# A nanobody against a NUDIX domain protein

The starting design is a nanobody (VHH) that sits across a helix and the neighbouring strands of its target, a NUDIX domain-containing protein from Streptosporangiales.

Target sequence: MLDGRHSVSVAGVVVDERGRALLMQRRDNGHWEAPGGILEQGESIVAGVQREVLEETGLLVTPVGLTGVYKNIVRSIVALVFRCTVDGGVLTPSEESKAFYWATVEEVRTLANEAFAVRVVDAMAHHATVPIRHHDGVRIIG

Starting nanobody: QVQLQESGGGLVQPGGSLRLSCAASGTIYIIELMGWYRQAPGKERELVASIFTSGLTVYAESVEGRFTISRDNVKNTLYLQMNSLKPEDTAMYYCRDQERGSWGQGTQVTVSS

Here is the predicted structure of the unmutated complex.
Amino acid sequence: MLDGRHSVSVAGVVVDERGRALLMQRRDNGHWEAPGGILEQGESIVAGVQREVLEETGLLVTPVGLTGVYKNIVRSIVALVFRCTVDGGVLTPSEESKAFYWATVEEVRTLANEAFAVRVVDAMAHHATVPIRHHDGVRIIG
Amino acid sequence: QVQLQESGGGLVQPGGSLRLSCAASGTIYIIELMGWYRQAPGKERELVASIFTSGLTVYAESVEGRFTISRDNVKNTLYLQMNSLKPEDTAMYYCRDQERGSWGQGTQVTVSS
Repeated sequence: MLDGRHSVSVAGVVVDERGRALLMQRRDNGHWEAPGGILEQGESIVAGVQREVLEETGLLVTPVGLTGVYKNIVRSIVALVFRCTVDGGVLTPSEESKAFYWATVEEVRTLANEAFAVRVVDAMAHHATVPIRHHDGVRIIG
Repeated sequence: QVQLQESGGGLVQPGGSLRLSCAASGTIYIIELMGWYRQAPGKERELVASIFTSGLTVYAESVEGRFTISRDNVKNTLYLQMNSLKPEDTAMYYCRDQERGSWGQGTQVTVSS
């Protein structure tokens, strides 16, 4: 159903002290992604990141900055992606997550498709400005 | 600016109990994620427990089963019930607005034999 509206999603790229990013493998499709999900009405953006990461990975995190904005032009989803550090919790599979991996930049590009890899790599790097990118769910378009 | 004010610390014998409180002021919004951290001398500040407005909680493994975090969403007030206290729990305890990153000034808990 096309109603002219967009969904907002949030994601937390959790980066450890070695500079590796946490990827999770989804149970439904086997794809590797940063933890994240749809932002609920009535919750703030930062709390939404914290909730999604906790629910999907068991980790409680501090988002330290917005690192990119990504629009899926096919599904009309705008994703807000944050770099995060771990405050606590224990890495635990969920109904949505099958496996976890602490990935280097090169491993992220191997494990995730271009659209989902680029947002993780963006968060692992330092940028002068926050990137804004468009994709079709697989490839970056612009 | 959110201001956080802790209370309830003190000196207690091993096995005793304390209840910490943290009042938030300077905001009309409900703080969605709040928590308690602690710092012992010579150690890094560590998470003790956190709670969302929904009631979802996280505890450090070292305190699970002994400490209980709770909150009053209307008052933006955070609590920590600490039971079965051990000398290892001796630390400065800080309340934190984890959504915005603000810290309280801390309240000392000392567990001595």

Numbering runs sequentially along each chain, without an antibody scheme. All structures and binding effects here, however plausible, are computed and have not been measured.

In the binder's CDR1, E32 lies against target E43 and A47 and hydrogen-bonds to the backbone of target S44, while L33 rests on target Q50. In CDR2, F52 covers target Q50, R51, L54 and L60, and binder L56 and V58 also meet L54. In CDR3, R96 forms a salt bridge with target D87, Q98 makes a backbone hydrogen bond to target Q50, and E99 reaches target S44 and V46. From the framework, Y37 hydrogen-bonds to target D87 and L47 touches target L60.

Each mutant changes the binder and is built on and compared with the reference, the best design so far.

## The helix face and the strands beside it

Q: What happens with E32T in CDR1 and R96S in CDR3?

A: The mutant scores far below the reference, and no reliable binding pose emerges. Threonine removes a negative charge near target E43 but may not reach the backbone of target S44, and serine cannot form a salt bridge with target D87. Either loss could contribute.

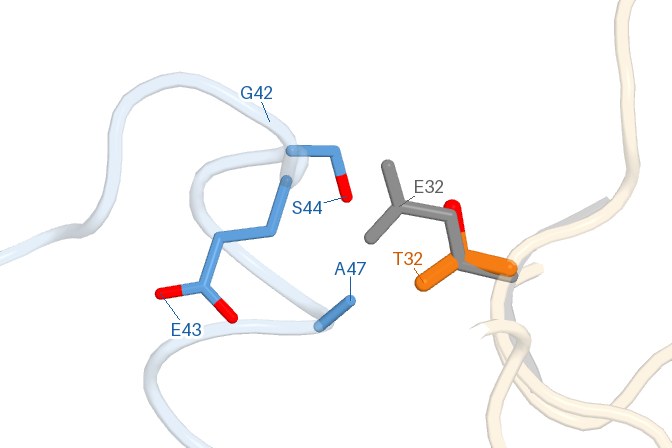
E32T near target G42, E43, S44 and A47, with the old side chain gray, the new one orange and target residues blue. Throughout, dashed lines are the polar contacts of just the one model drawn; only those that persist from model to model count as bonds in the text.

Q: How do F52N and V58I, both in CDR2, fare?

A: They are predicted to be strongly deleterious, and the binder's placement becomes uncertain. Isoleucine only slightly enlarges a side chain touching target L54, whereas asparagine replaces a ring spanning target Q50, R51, L54 and L60. Losing that ring is the likelier cause, though it is not tested alone.

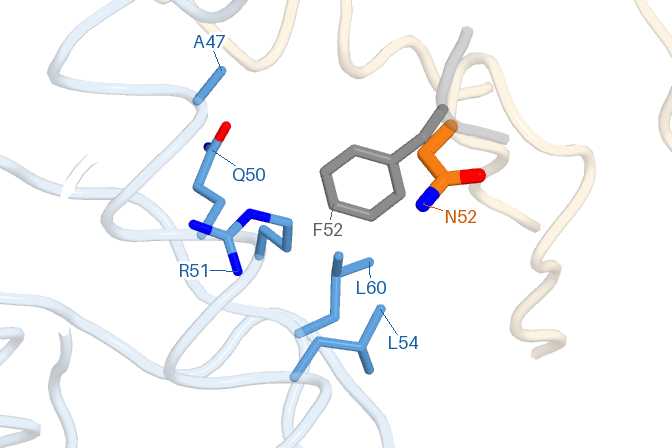
F52N with target Q50, R51, L54 and L60.

Q: What about L33T in CDR1 with Q98G in CDR3?

A: Predicted affinity is much lower, with no dependable pose. Both original residues contact target Q50. Threonine offers less nonpolar surface than leucine, and glycine, though still capable of backbone hydrogen bonding, may loosen the loop.

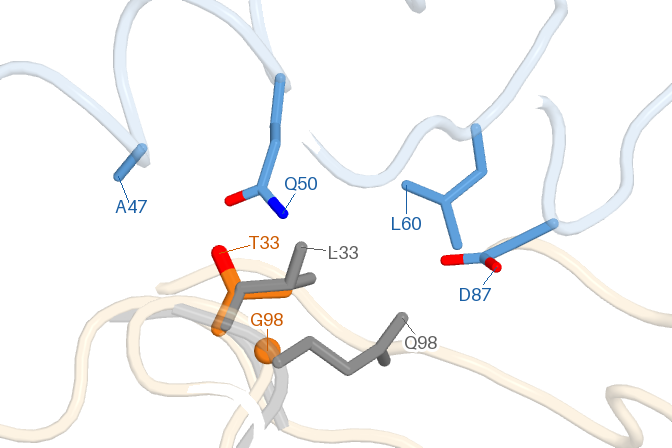
L33T and Q98G laid onto the reference pose, near target A47, Q50, L60 and D87.

Q: What if CDR3 swaps its charges through R96E and E99R?

A: The predicted effect is strongly negative, and the complex is poorly defined. Glutamate at 96 would face target D87 with a like charge, while arginine at 99 could disturb the hydrogen bond to target S44 and the contact with target V46.

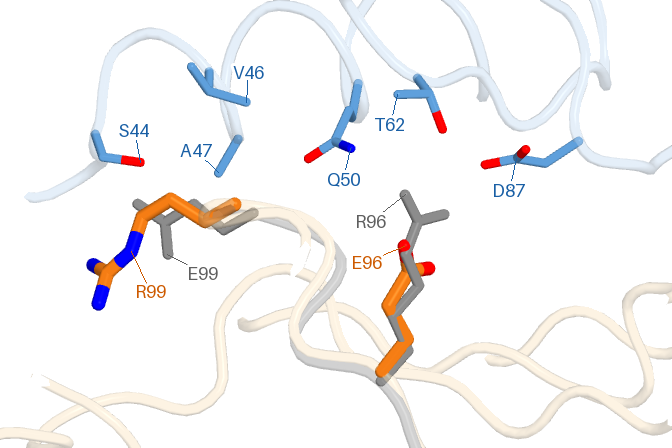
R96E and E99R laid onto the reference pose, near target S44, V46, T62 and D87.

Q: How does CDR2 respond to S50T and L56F?

A: The pair is predicted to weaken binding greatly, leaving no trustworthy pose. In the reference, binder S50 just grazes target L60 and binder L56 leans on target L54. Both replacements are larger, so crowding is a possible explanation.

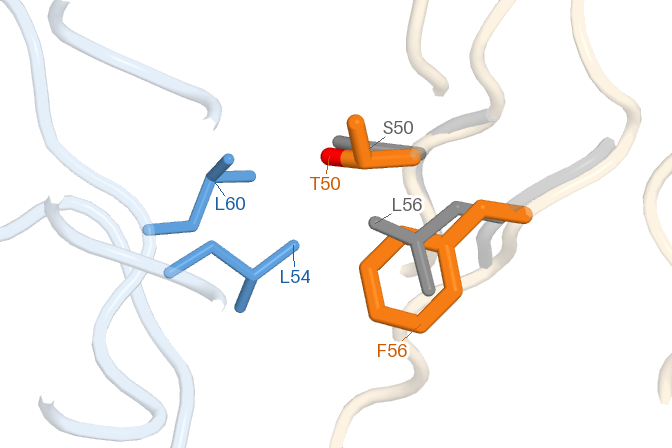
S50T and L56F laid onto the reference pose, beside target L54 and L60.

Q: What does E32T do alongside R96T?

A: This mutant scores far below the reference and cannot be placed reliably. Like serine, threonine at 96 is short and uncharged, with no salt bridge to offer target D87. Since E32T appears in both mutants, the two positions' contributions remain entangled.

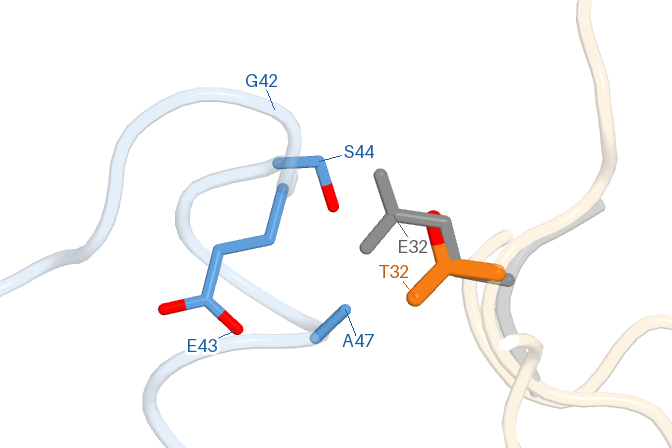
E32T beside target G42, E43, S44 and A47.

Q: What follows from F52Y in CDR2 and E99H in CDR3?

A: Predicted affinity is far lower, and the binding mode is unclear. Tyrosine keeps the ring but adds a hydroxyl, which may fit poorly near target L54 and L60. Histidine may also fail to reproduce glutamate's hydrogen bond to target S44.

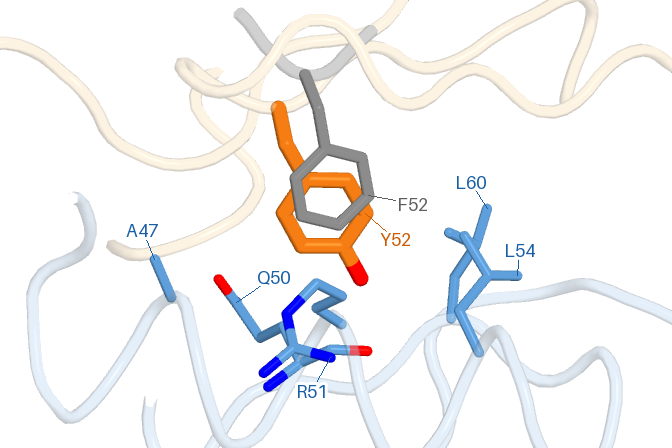
F52Y with target Q50, R51, L54 and L60.

## CDR1 and the neighbouring loops

Q: What is the effect of I28T and I30P in CDR1?

A: It is predicted to be neutral, so the starting design remains the reference. Neither position holds a lasting contact with the target before or after, which probably explains why a polar residue and a proline are tolerated.

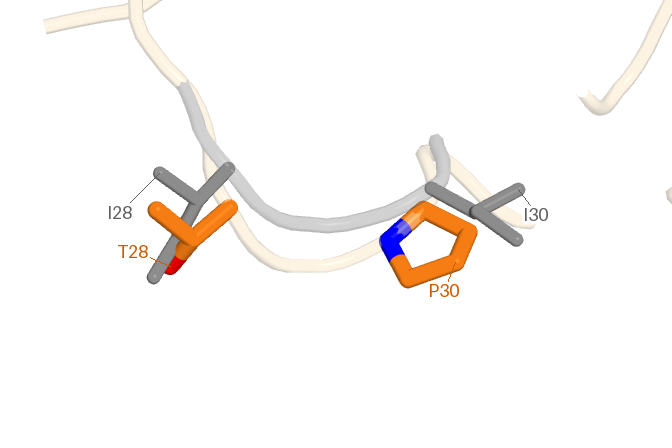
I28T and I30P, with no target residue close enough to draw.

Q: How does L33V combine with R96H?

A: The mutant scores about level with the reference and is not kept. Valine touches target A47 instead of Q50, and histidine loses the salt bridge to target D87. Elsewhere, binder E32 gains a hydrogen bond to target S44, binder L47 meets target G88, and binder V58 meets target L60. These gains may compensate, and the salt bridge appears dispensable in this setting.

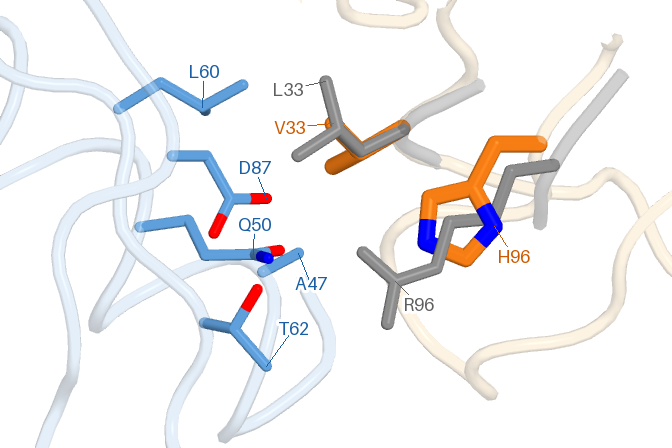
L33V and R96H with target A47, Q50, T62 and D87.

Q: What happens when I28T is paired with Q98K?

A: The pair is predicted to be highly deleterious, with no convincing pose. Position 28 has no stable target contact and tolerated threonine earlier, so suspicion falls on Q98K. A long, charged side chain might disturb the backbone that bonds to target Q50.

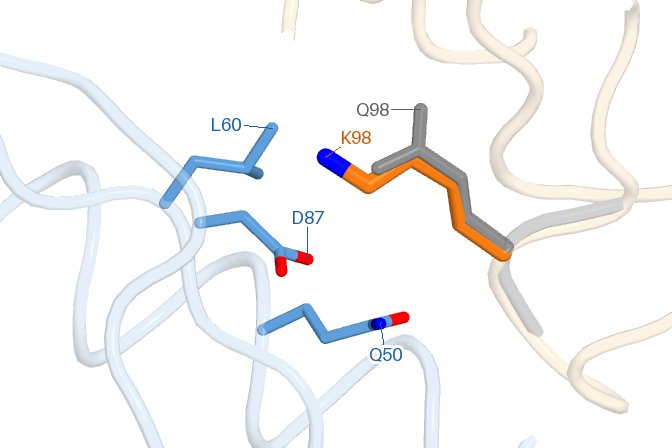
Q98K laid onto the reference pose, near target Q50, L60 and D87.

Q: What about E32I in CDR1 with L56N in CDR2?

A: The predicted effect is sharply negative, and the binder finds no clear position. Isoleucine brings a nonpolar side chain to where glutamate bonds with the backbone of target S44, while asparagine puts a polar amide against target L54. Both are plausible mismatches.

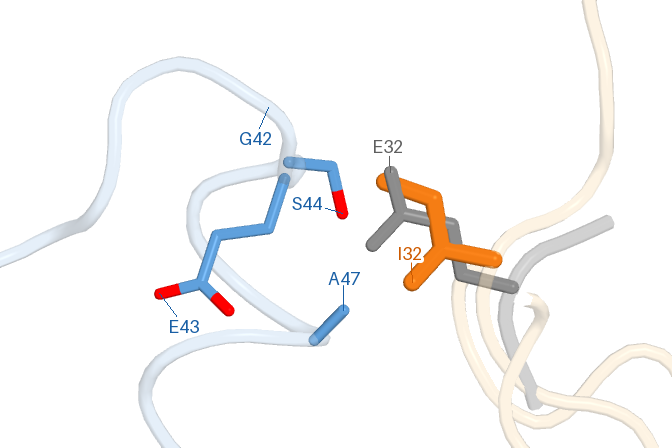
E32I beside target G42, E43, S44 and A47.

## CDR1 and CDR3 along the helix and strands

Q: How do L33I and R96W fare together?

A: They score far below the reference, without a credible pose. Tryptophan replaces the charged partner of target D87 with a bulky ring that may not fit. Isoleucine branches closer to the backbone than leucine and could alter the contact with target Q50.

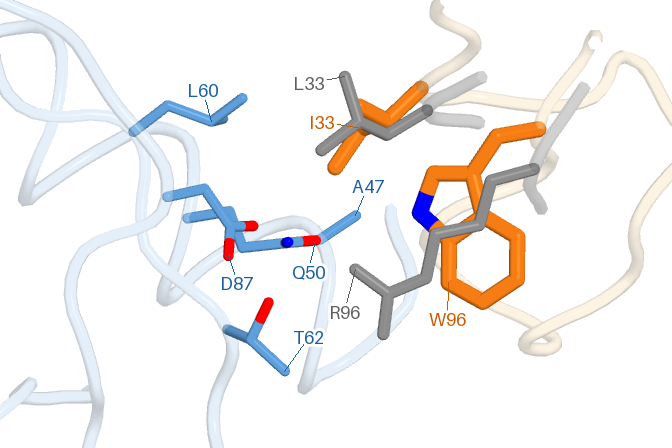
L33I and R96W with target A47, Q50, T62 and D87.

Q: What if E32N and E99S replace the glutamates near target S44?

A: This is predicted to weaken binding severely, and the pose becomes unreliable. Both glutamates hydrogen-bond to target S44, and their shorter replacements may fall out of reach. Any relief of repulsion from target E43 seems insufficient to compensate.

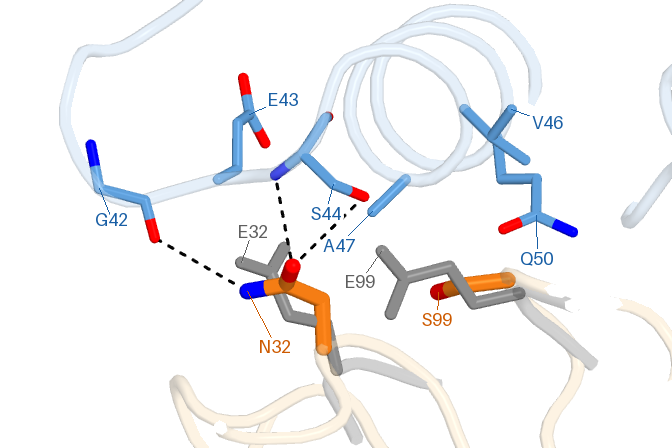
E32N and E99S with target E43, S44, V46 and A47.

Q: What does L33I do alongside R96N?

A: Predicted affinity is lower. Isoleucine still rests on target Q50, but asparagine has no lasting contact in place of the salt bridge to target D87, and binder Q98 loses its backbone bond to target Q50. New contacts from binder V58 to target L60 and binder E61 to target V90 apparently do not offset this.

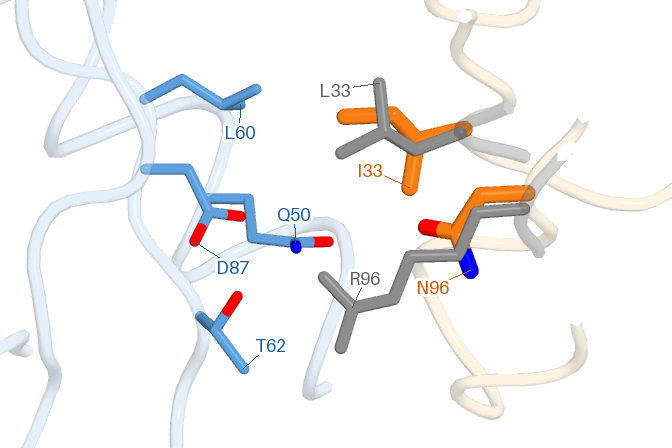
L33I and R96N with target Q50, L60, T62 and D87.

Q: What comes of I28S in CDR1 and G101N in CDR3?

A: The pair is predicted to be beneficial, and this mutant becomes the reference. Neither position steadily touches the target before or after, so their own contacts do not explain the gain. Binder R96 adds a hydrogen bond to target T62, perhaps through a shift in CDR3, but neither change can be credited alone.

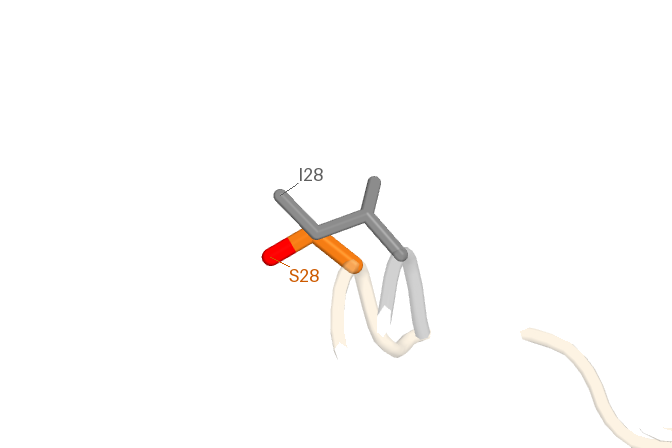
I28S, with no target residue close enough to draw.

## Across the site, from the S44 loop to D87

Q: How does this reference respond to E32Q in CDR1 and V58I in CDR2?

A: The mutant scores above it, and both changes are carried forward. Glutamine keeps the contacts with target E43, S44 and A47 and adds a hydrogen bond to the backbone of target G42. It has glutamate's length, can donate hydrogen bonds and carries no charge beside target E43. Isoleucine keeps target L54 and also reaches L60. Either change may supply the gain, and V58I's presence here further implicates F52N in the earlier loss.

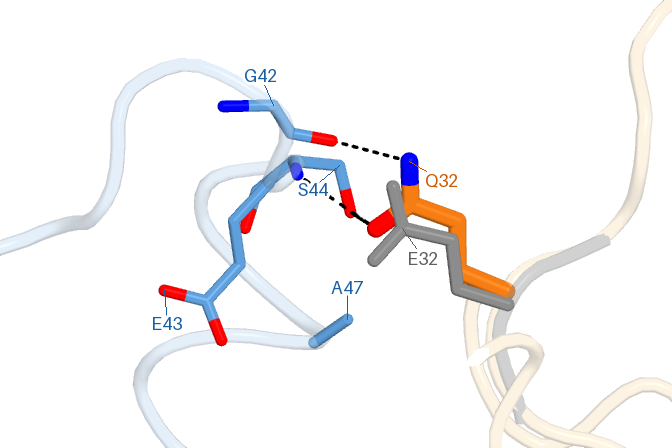
E32Q beside target G42, E43, S44 and A47.

Q: What is the effect of R96K and Q98N in CDR3?

A: They are predicted to strengthen binding, and both join the reference. Lysine retains the salt bridge to target D87 and the hydrogen bond to target T62, while asparagine retains the backbone bond to target Q50. Binder L47 now touches target G88, and binder N101 touches target T62. The smaller side chains may let the surfaces settle closer.

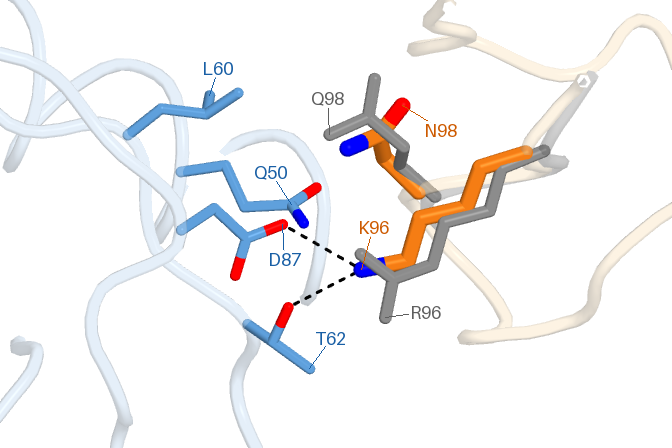
R96K and Q98N with target Q50, L60, T62 and D87.

Q: What happens with F52L and I58P in CDR2?

A: The predicted effect is strongly negative, with no dependable pose, so the reference stands. Leucine lacks the flat ring that covers target Q50, R51 and L54. Proline may give up isoleucine's contacts with target L54 and L60 and distort the binder's backbone.

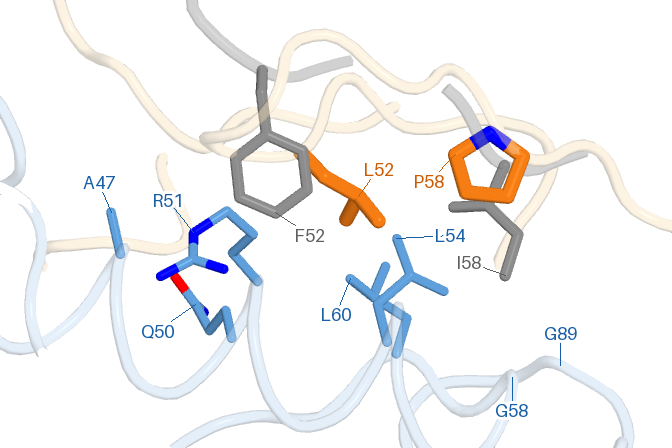
F52L and I58P laid onto the reference pose, near target Q50, R51, L54 and L60.

## The whole interface

The best design carries I28S, E32Q, V58I, R96K, Q98N and G101N. It scores far above the start, and its interface is predicted with confidence.

Final nanobody: QVQLQESGGGLVQPGGSLRLSCAASGTSYIIQLMGWYRQAPGKERELVASIFTSGLTIYAESVEGRFTISRDNVKNTLYLQMNSLKPEDTAMYYCKDNERNSWGQGTQVTVSS

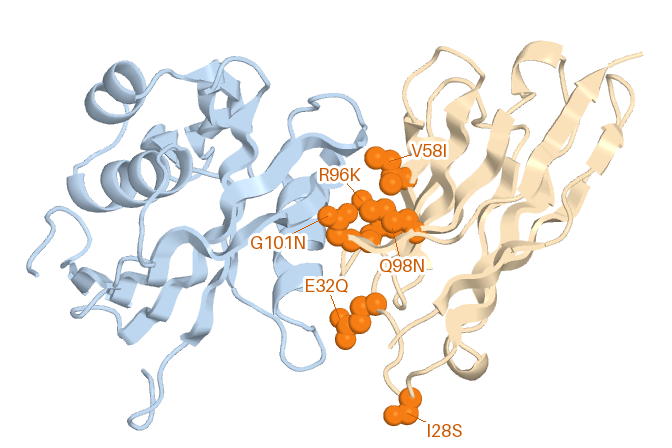
The final complex, with the target pale blue, the binder pale orange and side chains that differ from the start as orange spheres.

Because the changes came in pairs, preferences at single positions are inferences. Around the target's helix and L60, the predictions favor a nonpolar binder surface: phenylalanine at 52, leucines at 33, 47 and 56, and isoleucine at 58. At the target's G42 to S44 loop, they favor long polar side chains, with uncharged glutamine at 32 and glutamate at 99.

Near target D87 and T62, they favor binder Y37 and a positive residue at 96, best seen as lysine accompanied by asparagines at 98 and 101. Histidine at 96 is tolerated alongside L33V, and positions 28 and 30 appear to have some freedom.

The predictions argue against replacing binder F52 or E99, shortening position 32, putting an aromatic or polar residue at 56, and using proline at 58 or glycine or lysine at 98. At 96, they disfavor small uncharged residues, glutamate and tryptophan.